Interviewer: Which surface of the target does the binder cover?

Designer: Mainly an arginine-rich helix, bearing a tryptophan, near the C-terminus of a DUF3263 domain-containing protein from Gordonia. All structures and binding outcomes here are computed, not measured.

Interviewer: Here is the target: MTVHQLRPNNERRNLPADNQTTPLDFLAQWYRHGGGSDQEIFETFGITSREYFSHILETLDDEHSDFSVATVAAIRSVARRRLWLAS

And the starting nanobody: QVQLVESGGGSVQAGGSLRLSCAASGTISSIALMGWFRQAPGKEREGVAALDVATGDPYYADSVKGRFTVSLDNAKNTVYLQMNSLKPEDTALYYCAALLKGSDSIDRDSPNNYWGQGTQVTVSA

The predicted pose of the binder on its target:
């Protein structure tokens, strides 16, 4: 049996409910790299980086069961710094 | 309340360097980010650099990467913008800004965001 090699993003697409990459799942993958490019965000979600990172900050406090406190803090920091540039 | 005082602006020839300073006072423990914006005549204000006060992690606009460095002196509660290899296009009024821990972005709630009065940088060809 050959195991299919998945990209890190693709592993999260196998969530039972909808097989979609959520905005938070995307940033959990990319926060160490600065949050993904404006182009990657637009191609993935169809919205601007300003809209994307605003959404992250609006929802982050409500969606923290899957992440450590340190990871949540790091994600918040990236979103805030990205919004500074998009201001 | 936070007060921000900029200094270090001036005139310089293209290729030159300037260092801007922004001294913060007041309830500085409430600050999440500090950094710099700029506005040239006839243009929209744009973010230049931001620094996470707790971690020191910076972010830069693509137009200044490799030329500008933002840094923090914790002992003095002062953020610096070292500007090297200056171009005429860098001519602008530079503002220091602070984002409080309770805010999502600098361009939102004015009670939770603070701005300096600005310092002029002029780069001649």
């Amino acid at each position: 049996m050959t195991v299919h090699q998945l990209r890190p993003n693709n592993e999260r697409r196998n969530l039972p409910a909808d097989n979609q990459t959520t905005p938070l799942d995307f940033l959990a993958q990319w926060y160490r790299h600065g949050g993904g490019s404006d182009q990657e965000i637009f191609e993935t979600f169809g919205i601007t980086s300003r809209e994307y990172f605003s959404h992250i900050l609006e929802t982050l406090d409500d969606e923290h069961s899957d992440f450590s406190v340190a990871t949540v803090a790091a994600i918040r920091s990236v979103a805030r710094r990205r919004l500074w540039l998009a201001s | 309340q936070v007060q921000l005082v900029e200094s270090g602006g001036g005139s310089v020839q293209a290729g030159g360097s300037l260092r801007l300073s922004c001294a913060a006072s007041g309830t500085i423990s409430s600050i999440a980010l500090m950094g710099w914006f700029r506005q040239a005549p006839g243009k929209e204000r744009e973010g230049v650099a931001a620094l996470d006060v707790a971690t020191g992690d910076p972010y830069y606009a693509d137009s200044v990467k490799g030329r500008f460095t933002v840094s923090l002196d914790n002992a003095k509660n002062t953020v610096y913008l070292q500007m090297n290899s200056l171009k005429p296009e860098d001519t602008a009024l530079y503002y220091c800004a602070a984002l409080l821990k309770g805010s999502d972005s600098i361009d939102r709630d004015s009670p939770n965001n603070y701005w300096g009065q600005g310092t002029q940088v002029t780069v001649s060809a």

Numbering sequentially along each chain, what touches what?

Designer: Binder residues L33, F37, A50, A97 and I106 surround target W84. The binder's CDR3 loop meets target R80, and its Y59 lies against target G34, R81, R82 and L85. This nanobody is the parent until a design improves on it.

Interviewer: Does L33I+A50I+Y59H+I106V bind more tightly or more loosely than the parent?

Designer: More loosely, by prediction. Binder I50 and V106 reach more of the helix, but the pose shifts. H59 trades the tyrosine's hydrogen bond to the target G34 backbone for one to R82, and hydrogen bonds to target W84 and S77 disappear. A new salt bridge from binder D52 to target R81 apparently cannot compensate.

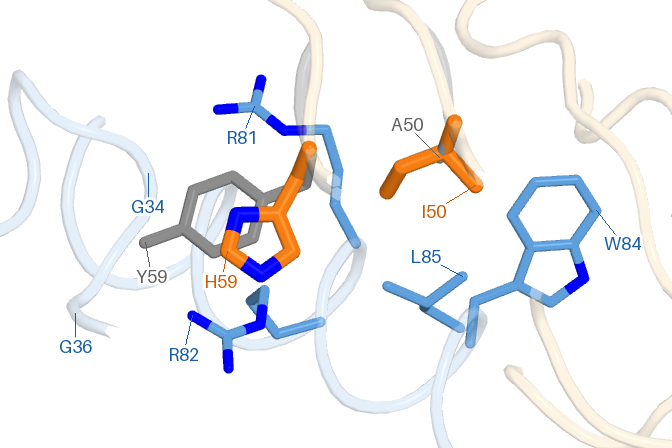
Y59H and A50I near target G34, R82 and W84, with old side chains gray, new ones orange and target residues blue. Here and below, any dashes link polar atoms that lie close in one sampled model; the description keeps to bonds found in a majority of the models.

Interviewer: How does G35M+A97W fare?

Designer: Far worse, in the prediction. The parent's tiny G35 and A97 sit beside target W84, so bulky replacements may take the space its ring needs. No reliable pose emerges to confirm that.

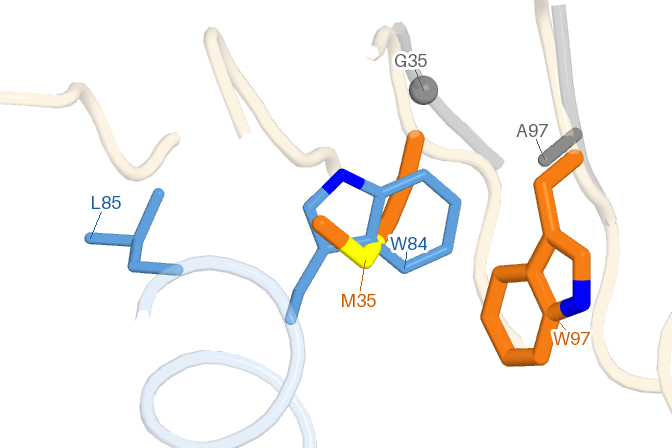
G35M and A97W overlaid on the parent's pose, beside target W84 and L85.

Interviewer: Does L33N+A97F+K101L+S103W make the binder stickier?

Designer: No, it is predicted to be far less sticky, with no trustworthy placement. Asparagine may weaken the parent's greasy contact with target W84, while the edits at 101 and 103 could disturb the backbone that hydrogen-bonds to target R80.

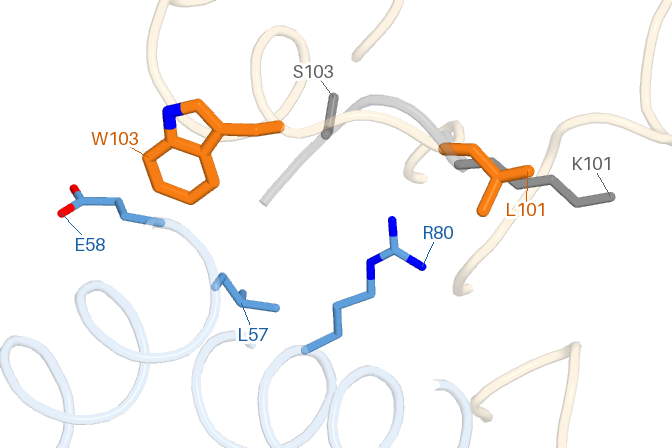
S103W and K101L on the parent's pose, near target L57, E58 and R80.

Interviewer: Is A97N+S103Y tighter or looser?

Designer: Much looser, as modelled. Its contacts are uncertain, but a polar amide may suit target W84 poorly compared with alanine's methyl, and tyrosine may unsettle the loop by target R80.

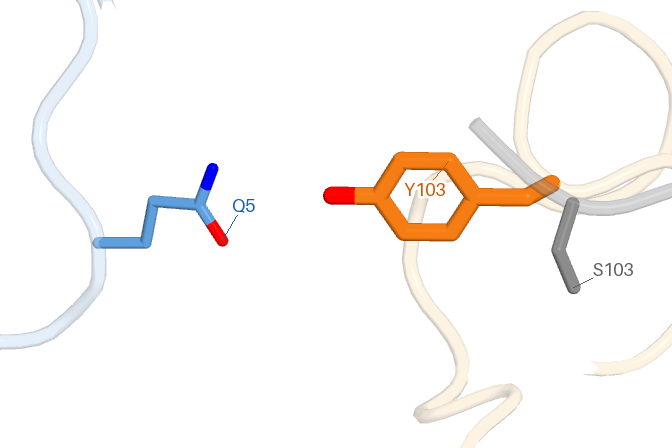
S103Y with target Q5.

Interviewer: How does A50M+L99Y compare with the parent?

Designer: It is expected to fare far worse. In the parent, A50 touches target W84 and L99 touches target R80. Both grow, so crowding is plausible, though the new arrangement is unresolved.

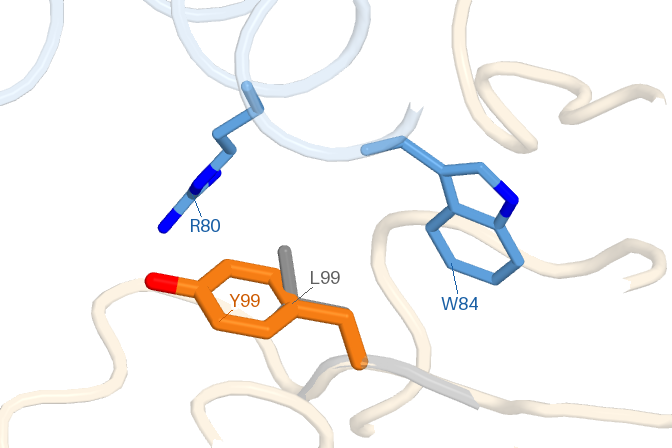
L99Y on the parent's pose, beside target R80 and W84.

Interviewer: Is L33I+A50V+A97Q+D107T stickier?

Designer: No, less sticky by computation, and without a dependable pose. Binder D107 has no steady contact to lose. The other positions line the pocket for target W84, where altered branching or length may spoil the fit.

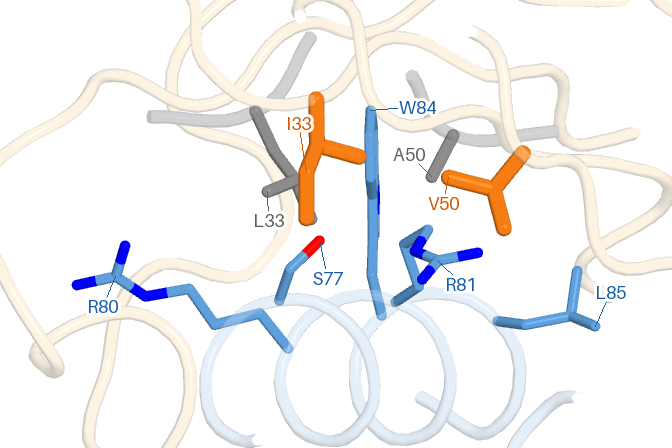
L33I and A50V near target R80, R81 and W84.

Interviewer: Does G35V+D107T tighten or loosen binding?

Designer: Predicted binding loosens. Binder G35 only grazes target W84 and D107 holds nothing steadily, so contacts explain little, and the new pose is uncertain.

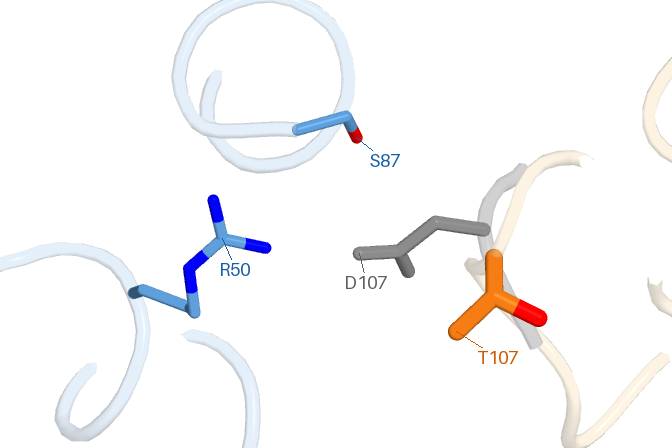
D107T on the parent's pose, near target R50 and S87.

Interviewer: And how does L33Q+A50Y+D57Y+D107N fare?

Designer: Far worse, computationally. The parent's L33 and A50 both rest against target W84. Making one polar and the other bulky could ruin that pocket, although no clear pose shows it.

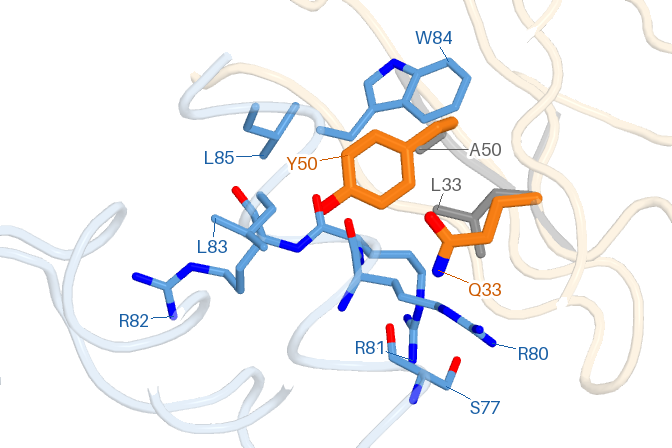
L33Q and A50Y on the parent's pose, near target R80, R81 and W84.

Interviewer: Does L33W+L99D+I106F+D107Y add stickiness?

Designer: No, predicted stickiness falls sharply. Aspartate at 99 might seem suited to target R80, which the leucine touches, but no settled pose supports that pairing. Larger rings at 33 and 106 may crowd target W84.

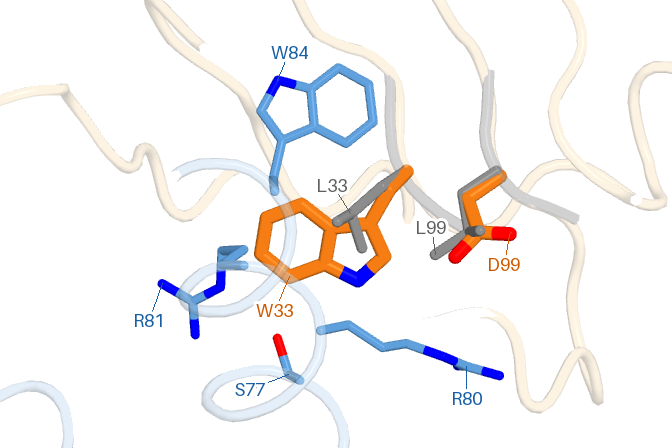
L33W and L99D on the parent's pose, near target R80, R81 and W84.

Interviewer: Would Y59Q+A97F+G102Y+D104I hold more tightly or more loosely?

Designer: Far more loosely, the prediction says, and its placement is unclear. It gives up the ring lying across target G34, R81, R82 and L85 and again enlarges binder A97. Either could hurt.

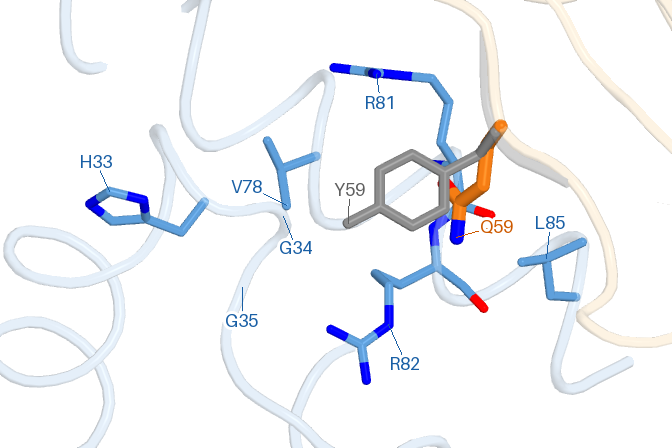
Y59Q on the parent's pose, near target G34, R82 and L85.

Interviewer: How does D52W+D57R do?

Designer: Far worse, as computed. Binder D52 hydrogen-bonds to target S77, and D57 brushes target R81. Removing both acids and adding a positive charge probably suits this basic helix badly, though the new contacts are unknown.

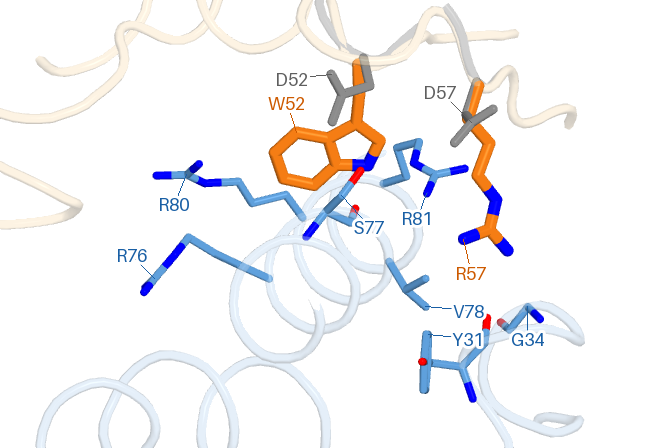
D52W and D57R on the parent's pose, near target S77, R80 and R81.

Interviewer: Is L33D+G35V+Y59E+G102W any stickier?

Designer: No, far less sticky in the model, with no convincing pose. Acids could complement the target's arginines, but here they replace L33 and Y59, whose packing against the helix may matter more.

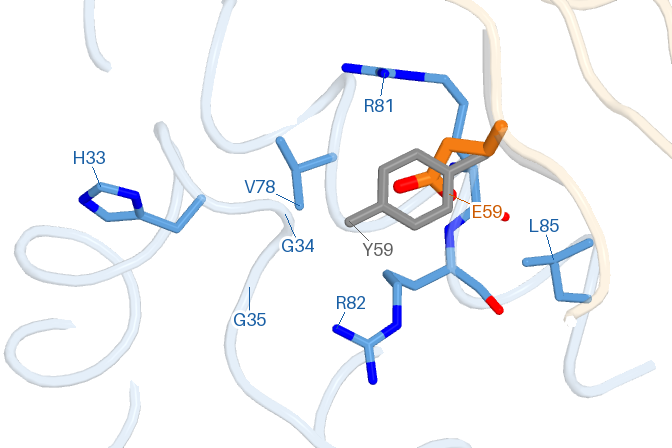
Y59E on the parent's pose, near target G34, R81 and R82.

Interviewer: Tighter or looser with K101Y+D104L?

Designer: Looser, by prediction. The parent's K101 bonds to target R80 through its backbone, and D104 touches target L57. Leucine looks a reasonable neighbour for L57, and without a firm pose the loss goes unexplained.

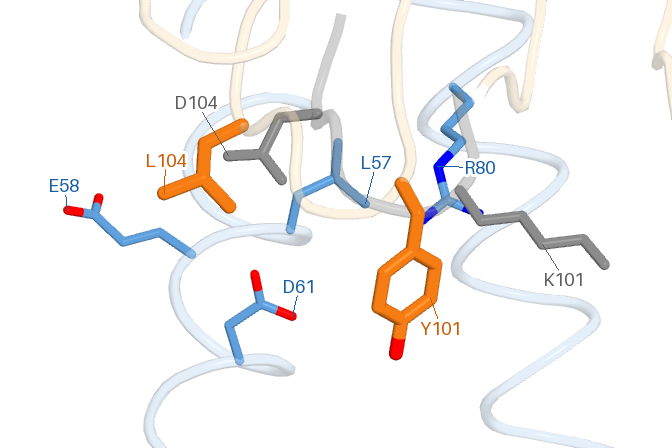
D104L and K101Y near target L57, E58, D61 and R80.

Interviewer: How does L33F+L99K fare?

Designer: It is predicted to fare better and becomes the parent. Binder F33 keeps leucine's contacts with target R80, R81 and W84, where a flat ring may suit both arginine and tryptophan. K99 now lies against target W84, perhaps favorably enough to offset the like charge of nearby R80. Binder F37 and A50 gain contact with target L85, although backbone hydrogen bonds to W84 are lost. Neither edit can be credited alone.

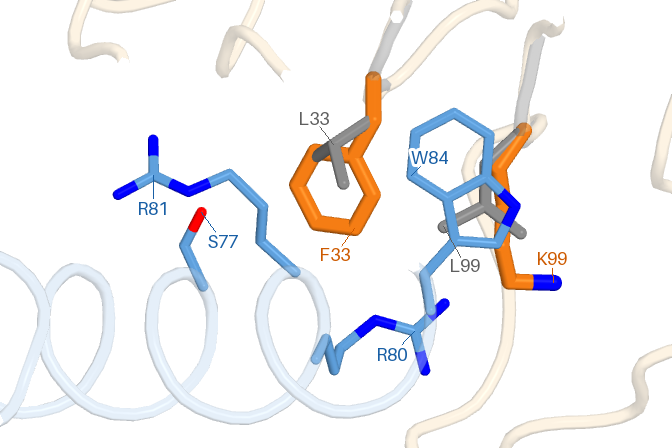
L33F and L99K beside target R80, R81 and W84, with the old binder overlaid on the new pose.

Interviewer: Does D52Y+R108P make this new parent stickier?

Designer: No, it is modelled as far less sticky and cannot be placed reliably. The parent's D52 bonds to target S77, and its R108 touches target S87. Proline may remove that contact and distort CDR3.

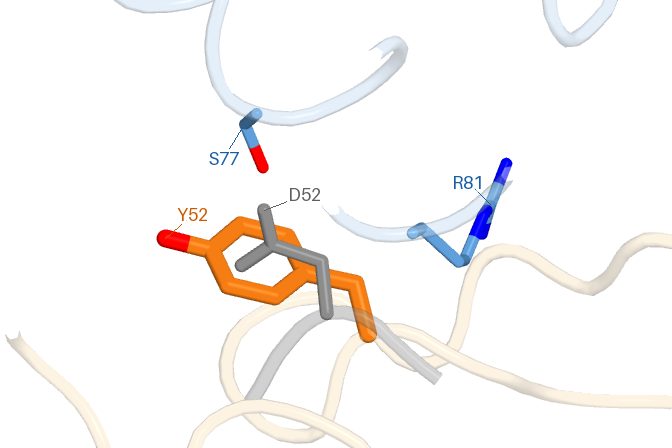
D52Y with target S77 and R81.

Interviewer: Does A32E+D52Y+S105D+I106G bind more tightly or more loosely?

Designer: More tightly, by prediction, so these edits are kept. Binder E32 forms a salt bridge with target R80, where alanine had no steady contact. Y52 hydrogen-bonds to the target S77 backbone and rests against S77 and R81. D105 makes no lasting contact, and G106 gives up isoleucine's packing on target R80 and L83. Since D52Y also appears in the previous design, R108P is the likelier culprit there, though no edit is isolated.

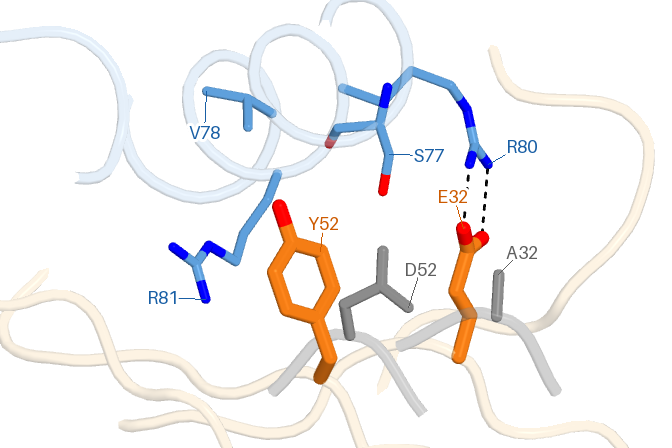
D52Y and A32E near target S77, R80 and R81.

Interviewer: Which design is best overall?

Designer: The one carrying A32E+L33F+D52Y+L99K+S105D+I106G. It is predicted to bind far better than the start, with moderate confidence in its interface: QVQLVESGGGSVQAGGSLRLSCAASGTISSIEFMGWFRQAPGKEREGVAALYVATGDPYYADSVKGRFTVSLDNAKNTVYLQMNSLKPEDTALYYCAAKLKGSDDGDRDSPNNYWGQGTQVTVSA

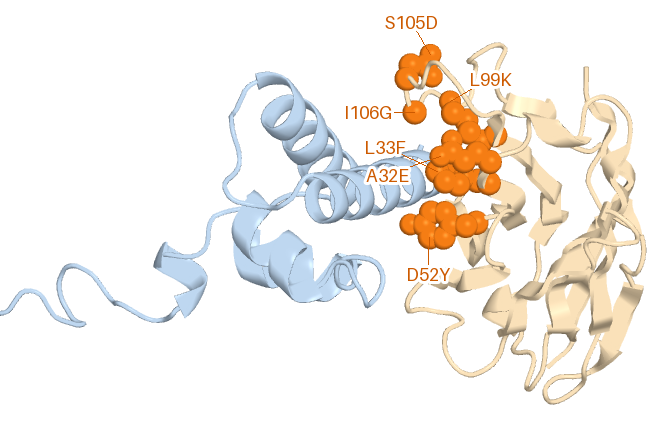
The final complex, with the target pale blue, the binder pale orange and side chains that differ from the start as orange spheres.

Interviewer: So what does this target want from a binder?

Designer: The predictions favor a pocket for target W84, with aromatic walls at binder F33 and F37, the long side chain of K99, a hydrogen bond from N113, and small residues at 35, 50 and 97. Around it, they favor an acid at 32 facing target R80, a tyrosine at 52 against target S77 and R81, and another at 59 against target G34, R82 and L85.

They disfavor designs that enlarge binder G35, A50 or A97, put a polar residue at 33, replace Y59 or introduce proline at 108. Because the edits all come in combinations, each preference is an inference.